The surface this nanobody covers on its target, a DUF2267 domain-containing protein from Methanobacterium, is a helical patch with an adjoining loop. Acidic side chains sit there among aliphatic and aromatic ones.

Target sequence: MVKTAFSSIEKSTQKTKEWLHEMQDDLGWEDENMVYIAFRSVIQTLRDRLPLEEAIELGDELPMVMKGIYYEGYSTRHKPDKIKNREEFFQKVQEKTPKRPIKTEEATRAVFHLLENRLGGAGEIKQVRSNLPKDIQNLWKSSTSKK

Starting nanobody: QVQLVESGGGLVQAGGSLRLSCAVSGRTSDINIMGWFRQAPGKEREFVATILLLFNVELYADSVKGRFTISRDTAKNMVFLQMNSLKIEDTALYYCAVTRSSSAKALIRPDGMDYWGQGTQVTVSS

Computed backbone of the complex, before any changes:
């Protein structure tokens, strides 16, 4: 029997799984561990690129378990990172997965699409996107996006 | 009903160190964010360092990164600010603050905090 506090944790865990399965379906990847690593690497790179206020506001929109993933290792010591284009963004993503090669552009587009699908009704995703260089903003555009 | 009492301020030469302490008492079990803010003469109160307790995430203002460290003693309900390599521009009244709010804005904005101490003066001389 699960008490109300434990039920809240399980609901957040279930929500997190739903998000990652959606991302997995979008990517077509069989390895769930690779989906998780890609999600973690991209969302933490985005966190590190955003101005401090925007990074915190994005964190507020995430399910509780995903907040933990998002905030792990976060330090404002040298943030925001100076990332000027998509190639620099992809390099930062790959640095967070140095022993596991991933298709960094594909992973990035999948995470941005996931954020748009799950959070696009809130103004915070529009603000996150607008804080990025145009080259990176264009990664939000996908042939699978709905209008 | 939360009370906050700061201590550890004083006069120090540039390059020196101070450690601020904040004793937190009253109903503390549902505090989500705690930290330090400061107000220099003629300026608005500004974020220095805060902790989001649930995830143990520490945030620092750009002006203090690498020089200041926030920490806490959960058993004694205390929060600390270790200030190293102090600069003249660090001169300010330093406030301890806490909130029950879960809003991320409270991590970096004074208007997100529920309870404030009276402040402790830090003065850095050349």
């Amino acid at each position: 029997m699960v008490k109300t506090a434990f039920s809240s944790i399980e609901k957040s865990t279930q929500k997190t799984k739903e998000w990652l399965h959606e991302m997995q379906d979008d990517l077509g990847w069989e390895d769930e561990n690779m989906v998780y690593i890609a999600f973690r690497s991209v969302i933490q790179t985005l966190r590190d690129r955003l101005p401090l206020e925007e990074a915190i506001e994005l964190g507020d929109e995430l399910p509780m378990v995903m907040k933990g993933i998002y905030y792990e290792g976060y330090s404002t010591r040298h943030k925001p990172d100076k990332i000027k284009n998509r190639e620099e963004f992809f390099q930062k993503v790959q640095e967070k997965t140095p022993k596991r090669p991933i298709k960094t552009e594909e992973a990035t587009r999948a995470v941005f699409h996931l954020l748009e699908n799950r959070l696009g009704g809130a103004g915070e995703i529009k603000q996150v996107r607008s804080n990025l260089p145009k080259d990176i903003q264009n990664l939000w555009k996908s042939s699978t996006s709905k209008k | 009903q939360v009370q906050l009492v700061e201590s550890g301020g004083g006069l120090v030469q540039a390059g020196g160190s101070l450690r601020l302490s904040c004793a937190v008492s009253g109903r503390t079990s549902d505090i989500n964010i705690m930290g330090w803010f400061r107000q220099a003469p003629g300026k608005e109160r500004e974020f220095v360092a805060t902790i989001l307790l649930l995830f143990n995430v520490e945030l620092y203002a750009d002006s203090v990164k690498g020089r200041f460290t926030i920490s806490r003693d959960t058993a004694k309900n205390m929060v600390f600010l270790q200030m190293n390599s102090l600069k003249i521009e660090d001169t300010a009244l330093y406030y301890c603050a806490v909130t029950r709010s879960s809003s991320a804005k409270a991590l970096i904005r004074p208007d997100g905090m529920d309870y404030w101490g009276q402040g402790t003066q830090v003065t850095v001389s050349s």

Every structure here is a computed model, and every binding outcome is a prediction drawn from those models. Numbering runs sequentially along each chain, without an antibody scheme.

At the start, the binder's CDR2 lies against target L52, I56, K67, G68, Y71 and Y74. CDR3 meets target L52, E53, I56 and D60, while the framework reaches the target loop at T76, R77 and K79. Each candidate is compared with the template, the best design so far.

## Candidate 1: position 55

Problem: The mutation is F to W at position 55 in CDR2, where the phenylalanine rests on target K67, G68 and Y71. Is this a predicted gain, loss or neutral change for binding?

Solution: Neutral, and the template stays. Tryptophan covers the same three residues. Glycine has no side chain, so target G68 probably leaves a flat spot that either ring can lie on.

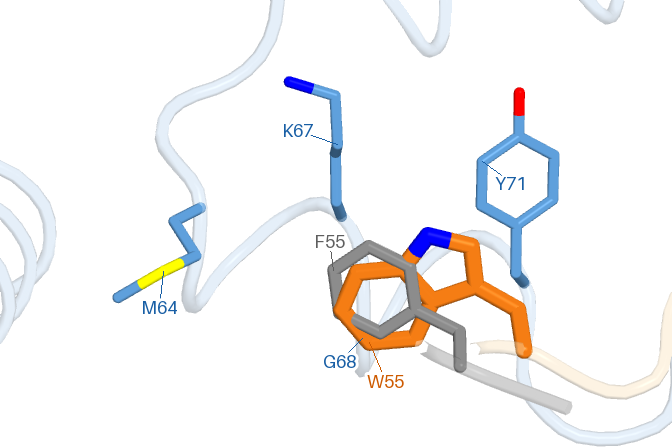
F to W at binder position 55 beside target M64, K67, G68 and Y71, with the old side chain gray, the new one orange and the target blue. These views use one predicted model apiece and draw its polar contacts as dashes; the text goes by what most predictions agree on, which may be fewer bonds.

## Candidate 2: positions 55 and 58

Problem: F to L at position 55 replaces that same ring, and E to A at position 58 trims a CDR2 residue that only grazes target Y74. What is the predicted effect on binding?

Solution: Unfavourable, so both are dropped. The model cannot place this candidate reliably. Leucine may cover the flat spot less well than a ring, though the alanine could also be responsible.

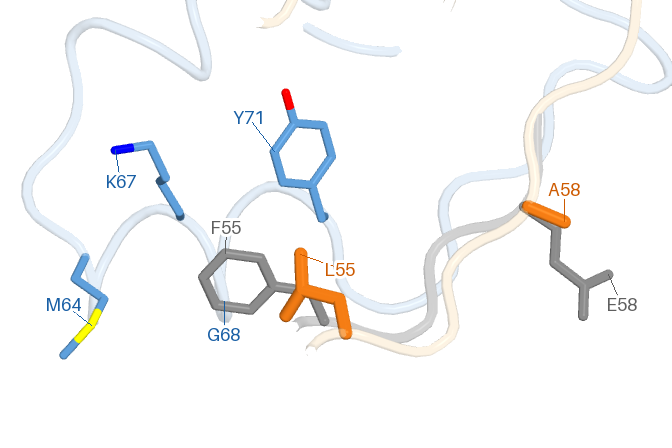
F to L at position 55 and E to A at position 58, laid onto the template's pose near target M64, K67, G68 and Y71.

## Candidate 3: positions 52 and 104

Problem: L to N at position 52 changes a CDR2 leucine lying against target Y71. A to K at position 104 changes a CDR3 alanine that touches target I56 and D60 and hydrogen-bonds to D60 through its backbone. How does the candidate stack up against the template?

Solution: It is predicted to fall behind and is set aside. Its pose is uncertain. A polar asparagine may be a poor partner for the tyrosine ring, but its effect cannot be separated from the lysine's.

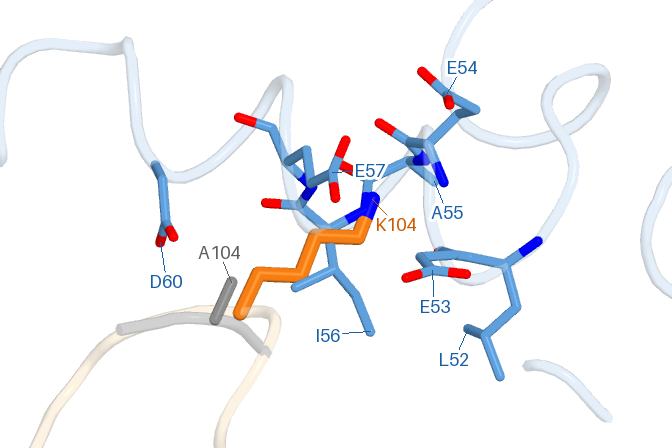
A to K at position 104, laid onto the template's pose near target L52, E53, I56, E57 and D60.

## Candidate 4: positions 59 and 105

Problem: L to R at position 59 replaces a CDR2 leucine nestled among target L52, I56 and Y74. K to Y at position 105 replaces a CDR3 lysine that brushes target I56 and E57. Does this undermine what the template does well?

Solution: Yes, predicted binding suffers, and the template stands. No dependable pose emerges. Pushing a charge into a hydrophobic cluster is a plausible cause, although the tyrosine may contribute.

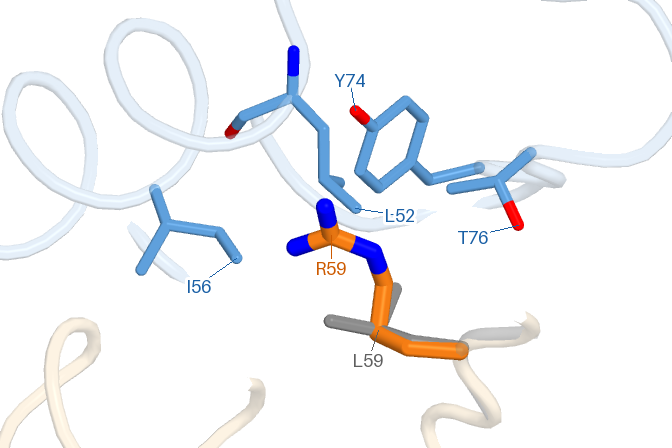
L to R at position 59, laid onto the template's pose among target L52, I56, Y74 and T76.

## Candidate 5: positions 57 and 104

Problem: V to I at position 57 enlarges a CDR2 residue that sits against target Y71 and Y74. A to V at position 104 enlarges the alanine beside target I56 and D60. Is this a poorer predicted binder?

Solution: Yes, and neither mutation is kept. The model settles on no convincing arrangement. Isoleucine might crowd the tyrosines, or valine's branch next to the backbone might disturb the bond to D60.

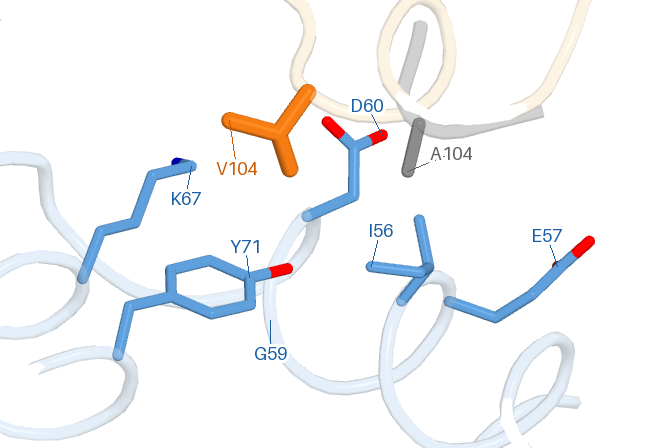
A to V at position 104, with target I56, E57, G59, D60, K67 and Y71.

## Candidate 6: positions 53 and 102

Problem: L to V at position 53 alters a CDR2 residue with no consistent target contact. S to P at position 102 alters a CDR3 serine that just reaches target D60. Is this a gain, a loss or neutral?

Solution: A predicted gain, and the pair enters the template. Neither new residue keeps a contact with the target, but binder S103 now hydrogen-bonds to target D60. Proline restricts the backbone and may hold CDR3 in a helpful shape, though the valine could share the credit.

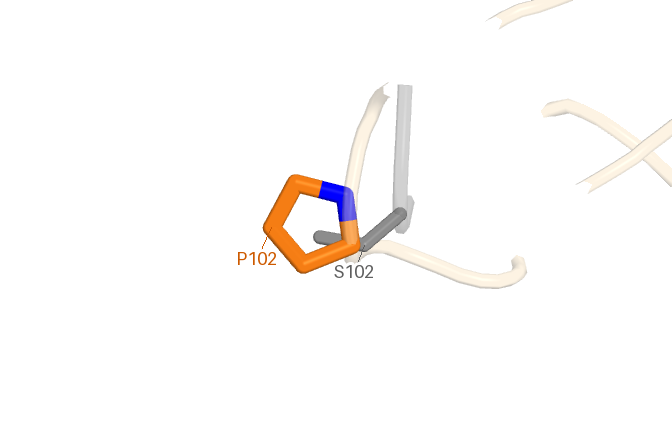
S to P at position 102, with no target residue close enough to be drawn.

## Candidate 7: positions 105 and 108

Problem: Both mutations are in CDR3. K to H at position 105 replaces a lysine that skims target I56, E57 and D60, and I to T at position 108 replaces an isoleucine pressed against target L52 and E53. What is the expected effect on binding?

Solution: Strongly unfavourable, so the template is unchanged. The candidate has no trustworthy pose. Threonine offers less hydrophobic surface than isoleucine, and histidine is shorter than lysine and mostly uncharged. Either could loosen CDR3's hold on this acidic helix.

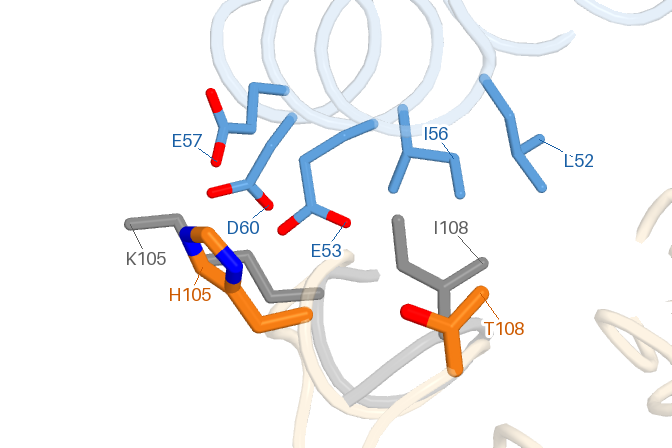
K to H at position 105 and I to T at position 108, with target L52, E53, I56, E57 and D60.

## Candidate 8: position 107

Problem: L to A at position 107 shortens a CDR3 side chain that leans on target I56. How does the candidate compare with the template?

Solution: It is predicted to be far ahead and becomes the template. The alanine makes no lasting target contact. Binder I108 trades target L52 for I56, and binder L59 loses touch with target T76. The leucine may have been keeping its neighbour from a better fit. With only one mutation, the gain belongs to this position, even though it removes a contact.

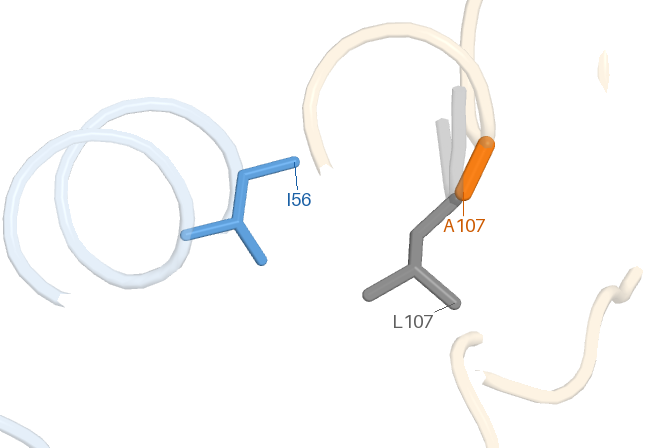
L to A at position 107, next to target I56.

## Candidate 9: positions 103 and 104

Problem: S to G at position 103 and A to G at position 104 strip two CDR3 side chains. The serine hydrogen-bonds to target D60, as does the alanine's backbone. Does this undermine the template's strengths?

Solution: Yes, modelled binding is worse, and the pair is discarded. Binder G104 keeps the backbone bond, but G103 hardly reaches D60. Other contacts shuffle: binder E58 loses its backbone bond to target T76, and binder I108 slips from target I56 back to L52. Two adjacent glycines probably make the loop too flexible.

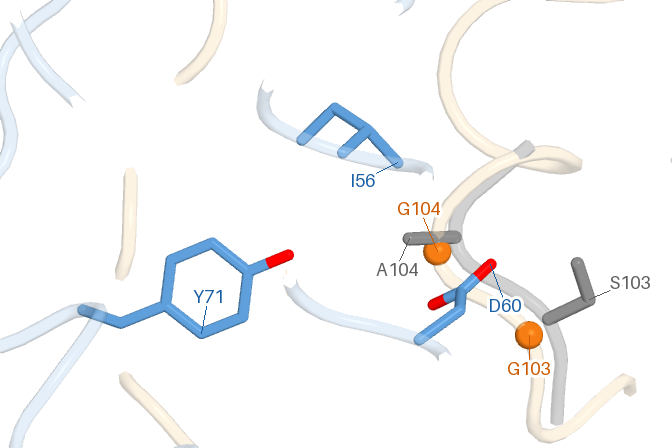
S to G at position 103 and A to G at position 104, with target I56, D60 and Y71.

## Candidate 10: positions 103 and 105

Problem: S to K at position 103 replaces the serine bonded to target D60. K to M at position 105 replaces a lysine that now lies along target E57. Is this a poorer predicted binder?

Solution: No, it is a better one, and both mutations are carried forward. Binder K103 rests against D60 in place of the serine's hydrogen bond. M105 stretches across target E53, I56 and E57 and adds a backbone bond to D60, while binder L59 lets go of target L52. The broader packing, the new bond and a positive charge near D60 could each help, so neither mutation can claim the gain alone.

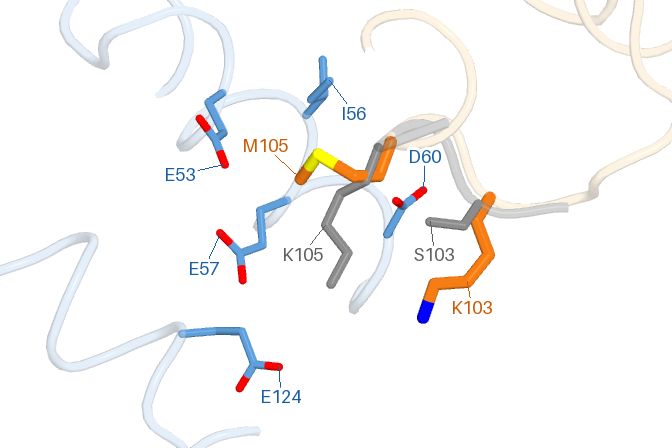
S to K at position 103 and K to M at position 105, with target E53, I56, E57, D60 and E124.

## Candidate 11: position 104

Problem: The mutation is A to H at position 104, whose backbone bonds to target D60. Is this a gain, a loss or neutral?

Solution: Neutral in the prediction, so alanine stays. Histidine preserves the bond, although binder I108 loses target I56. A backbone interaction can evidently survive a larger side chain, so bulk alone is unlikely to explain the earlier results with lysine and valine.

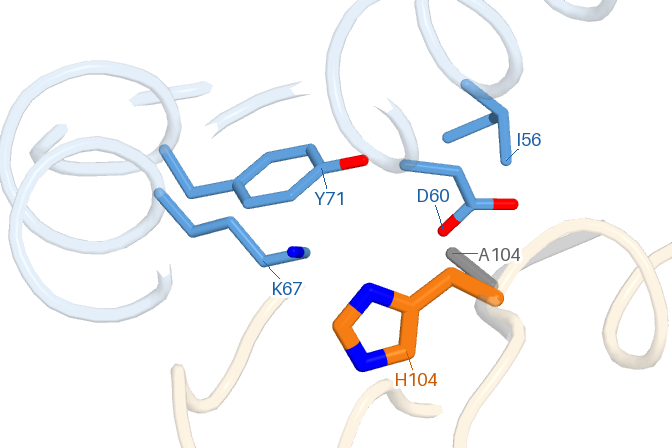
A to H at position 104, with target I56, D60, K67 and Y71.

## Candidate 12: position 55

Problem: F to P at position 55 exchanges the residue covering target K67, G68 and Y71. What does this do to predicted binding?

Solution: Binding suffers badly, and phenylalanine stays. Proline reaches only Y71, leaving K67 and G68 uncovered, and it may also distort CDR2. Together with the tryptophan and leucine candidates, this suggests that the site prefers a broad aromatic face.

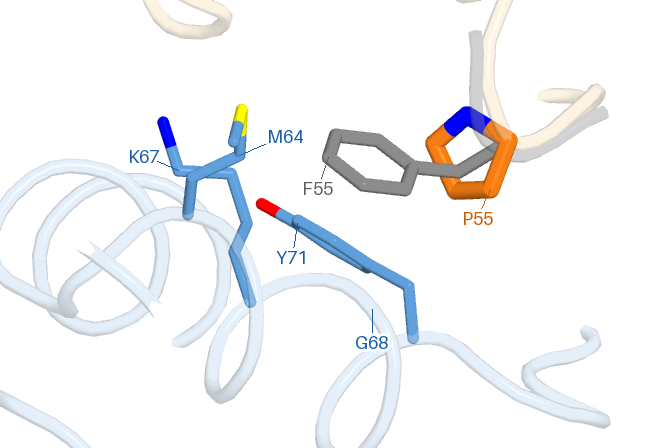
F to P at position 55, with target M64, K67, G68 and Y71.

## Candidate 13: positions 57 and 105

Problem: V to D at position 57 changes the valine against target Y71 and Y74. M to F at position 105 changes the methionine that spans target E53, I56 and E57 and bonds to D60 through its backbone. Where does this candidate stand against the template?

Solution: Far behind in the prediction, and it is not kept. The model cannot say with confidence how it sits. Burying aspartate against two tyrosines is probably costly, and a rigid ring may not follow the helix as methionine does.

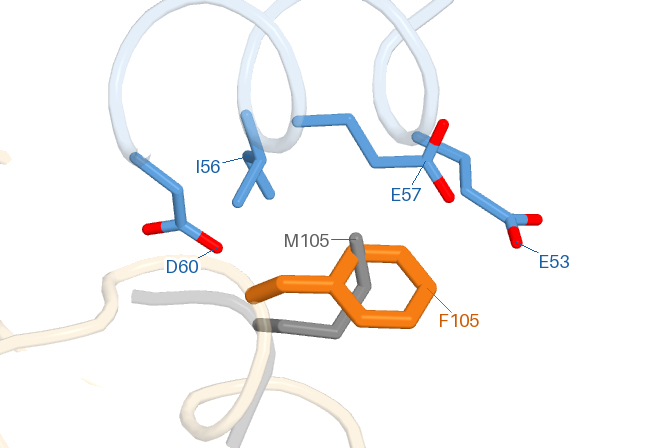
M to F at position 105, with target E53, I56, E57 and D60.

## Candidate 14: positions 58 and 105

Problem: E to T at position 58 changes a residue whose backbone bonds to target T76. M to K at position 105 puts lysine back in place of the methionine lying over target E53, I56 and E57. Does this undermine the template's binding?

Solution: No, it is predicted to keep pace, and the template stays. Binder T58 keeps a backbone bond with T76 and adds a hydrogen bond to target S75. K105 loses the methionine's packing but retains the backbone bond to D60, and binder I108 regains target L52. The changes may offset each other, or methionine's packing may matter less than that bond.

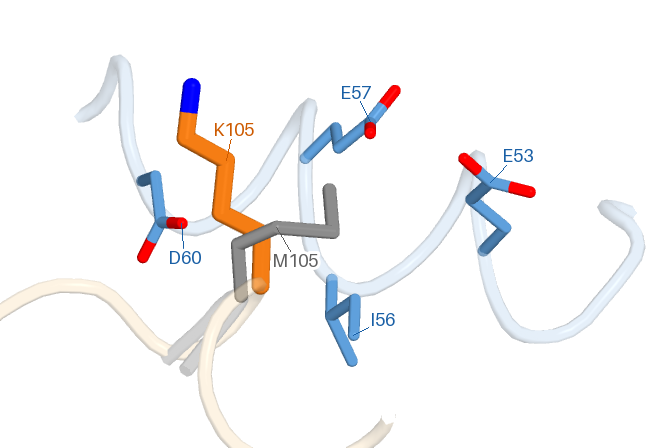
M to K at position 105, with target E53, I56, E57 and D60.

## Candidate 15: positions 104 and 109

Problem: A to N at position 104 changes the alanine whose backbone bonds to target D60. R to N at position 109 changes a CDR3 arginine that forms a salt bridge with target E53. Is this a poorer predicted binder?

Solution: No, it is about equivalent, and the template is retained. Binder N104 keeps the backbone bond, N109 has no stable target contact, and I108 loses target I56. The salt bridge seems dispensable, perhaps because water competes for both charges, though N104 could be masking a cost.

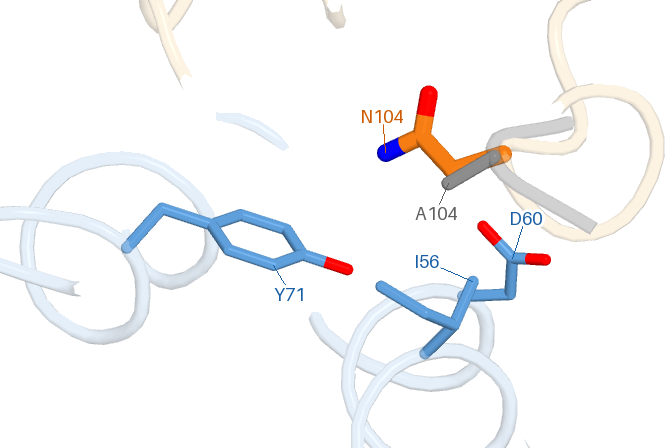
A to N at position 104, with target I56, D60 and Y71.

## What this target wants

The best design is candidate 10, which has a confidently modelled interface and is predicted to bind far better than the start. It carries L to V at position 53, S to P at 102, S to K at 103, K to M at 105 and L to A at 107.

Its sequence: QVQLVESGGGLVQAGGSLRLSCAVSGRTSDINIMGWFRQAPGKEREFVATILVLFNVELYADSVKGRFTISRDTAKNMVFLQMNSLKIEDTALYYCAVTRSPKAMAAIRPDGMDYWGQGTQVTVSS

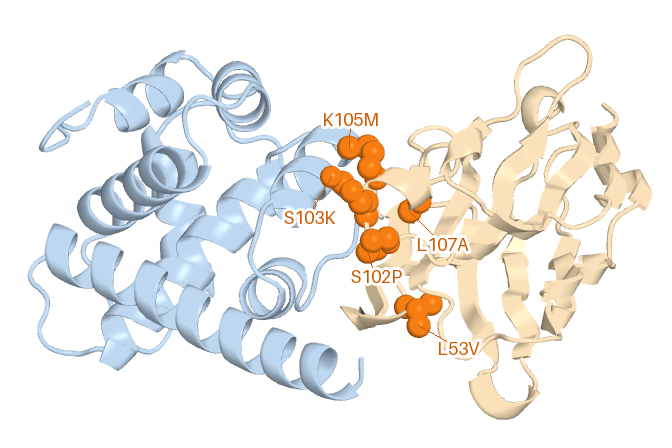
The whole final complex, with the target pale blue, the binder pale orange and the side chains that differ from the start as orange spheres.

In CDR2, the predictions favor an aromatic residue, F or W, at position 55 over target K67, G68 and Y71. They also favor keeping the hydrophobic L52, V57 and L59 against target Y71, Y74 and I56, though these three were only changed in pairs with other mutations.

In CDR3, they favor backbone bonds from positions 104 and 105 to target D60, with K103 alongside. Position 104 accepts A, H or N. Position 105 appears to suit a long, flexible M or K. Isoleucine at 108 packs against target E53 and I56, and a small alanine at 107 is the clearest single gain. Proline at 102, paired with valine at 53, seems to help without touching the target, while the salt bridge from binder R109 looks optional.

The predictions argue against proline at binder position 55. With less certainty, since the mutations came in pairs, they also discourage leucine at 55, polar or charged residues at 52, 57, 59 and 108, isoleucine at 57, lysine or valine at 104, rings at 105, and adjacent glycines at 103 and 104.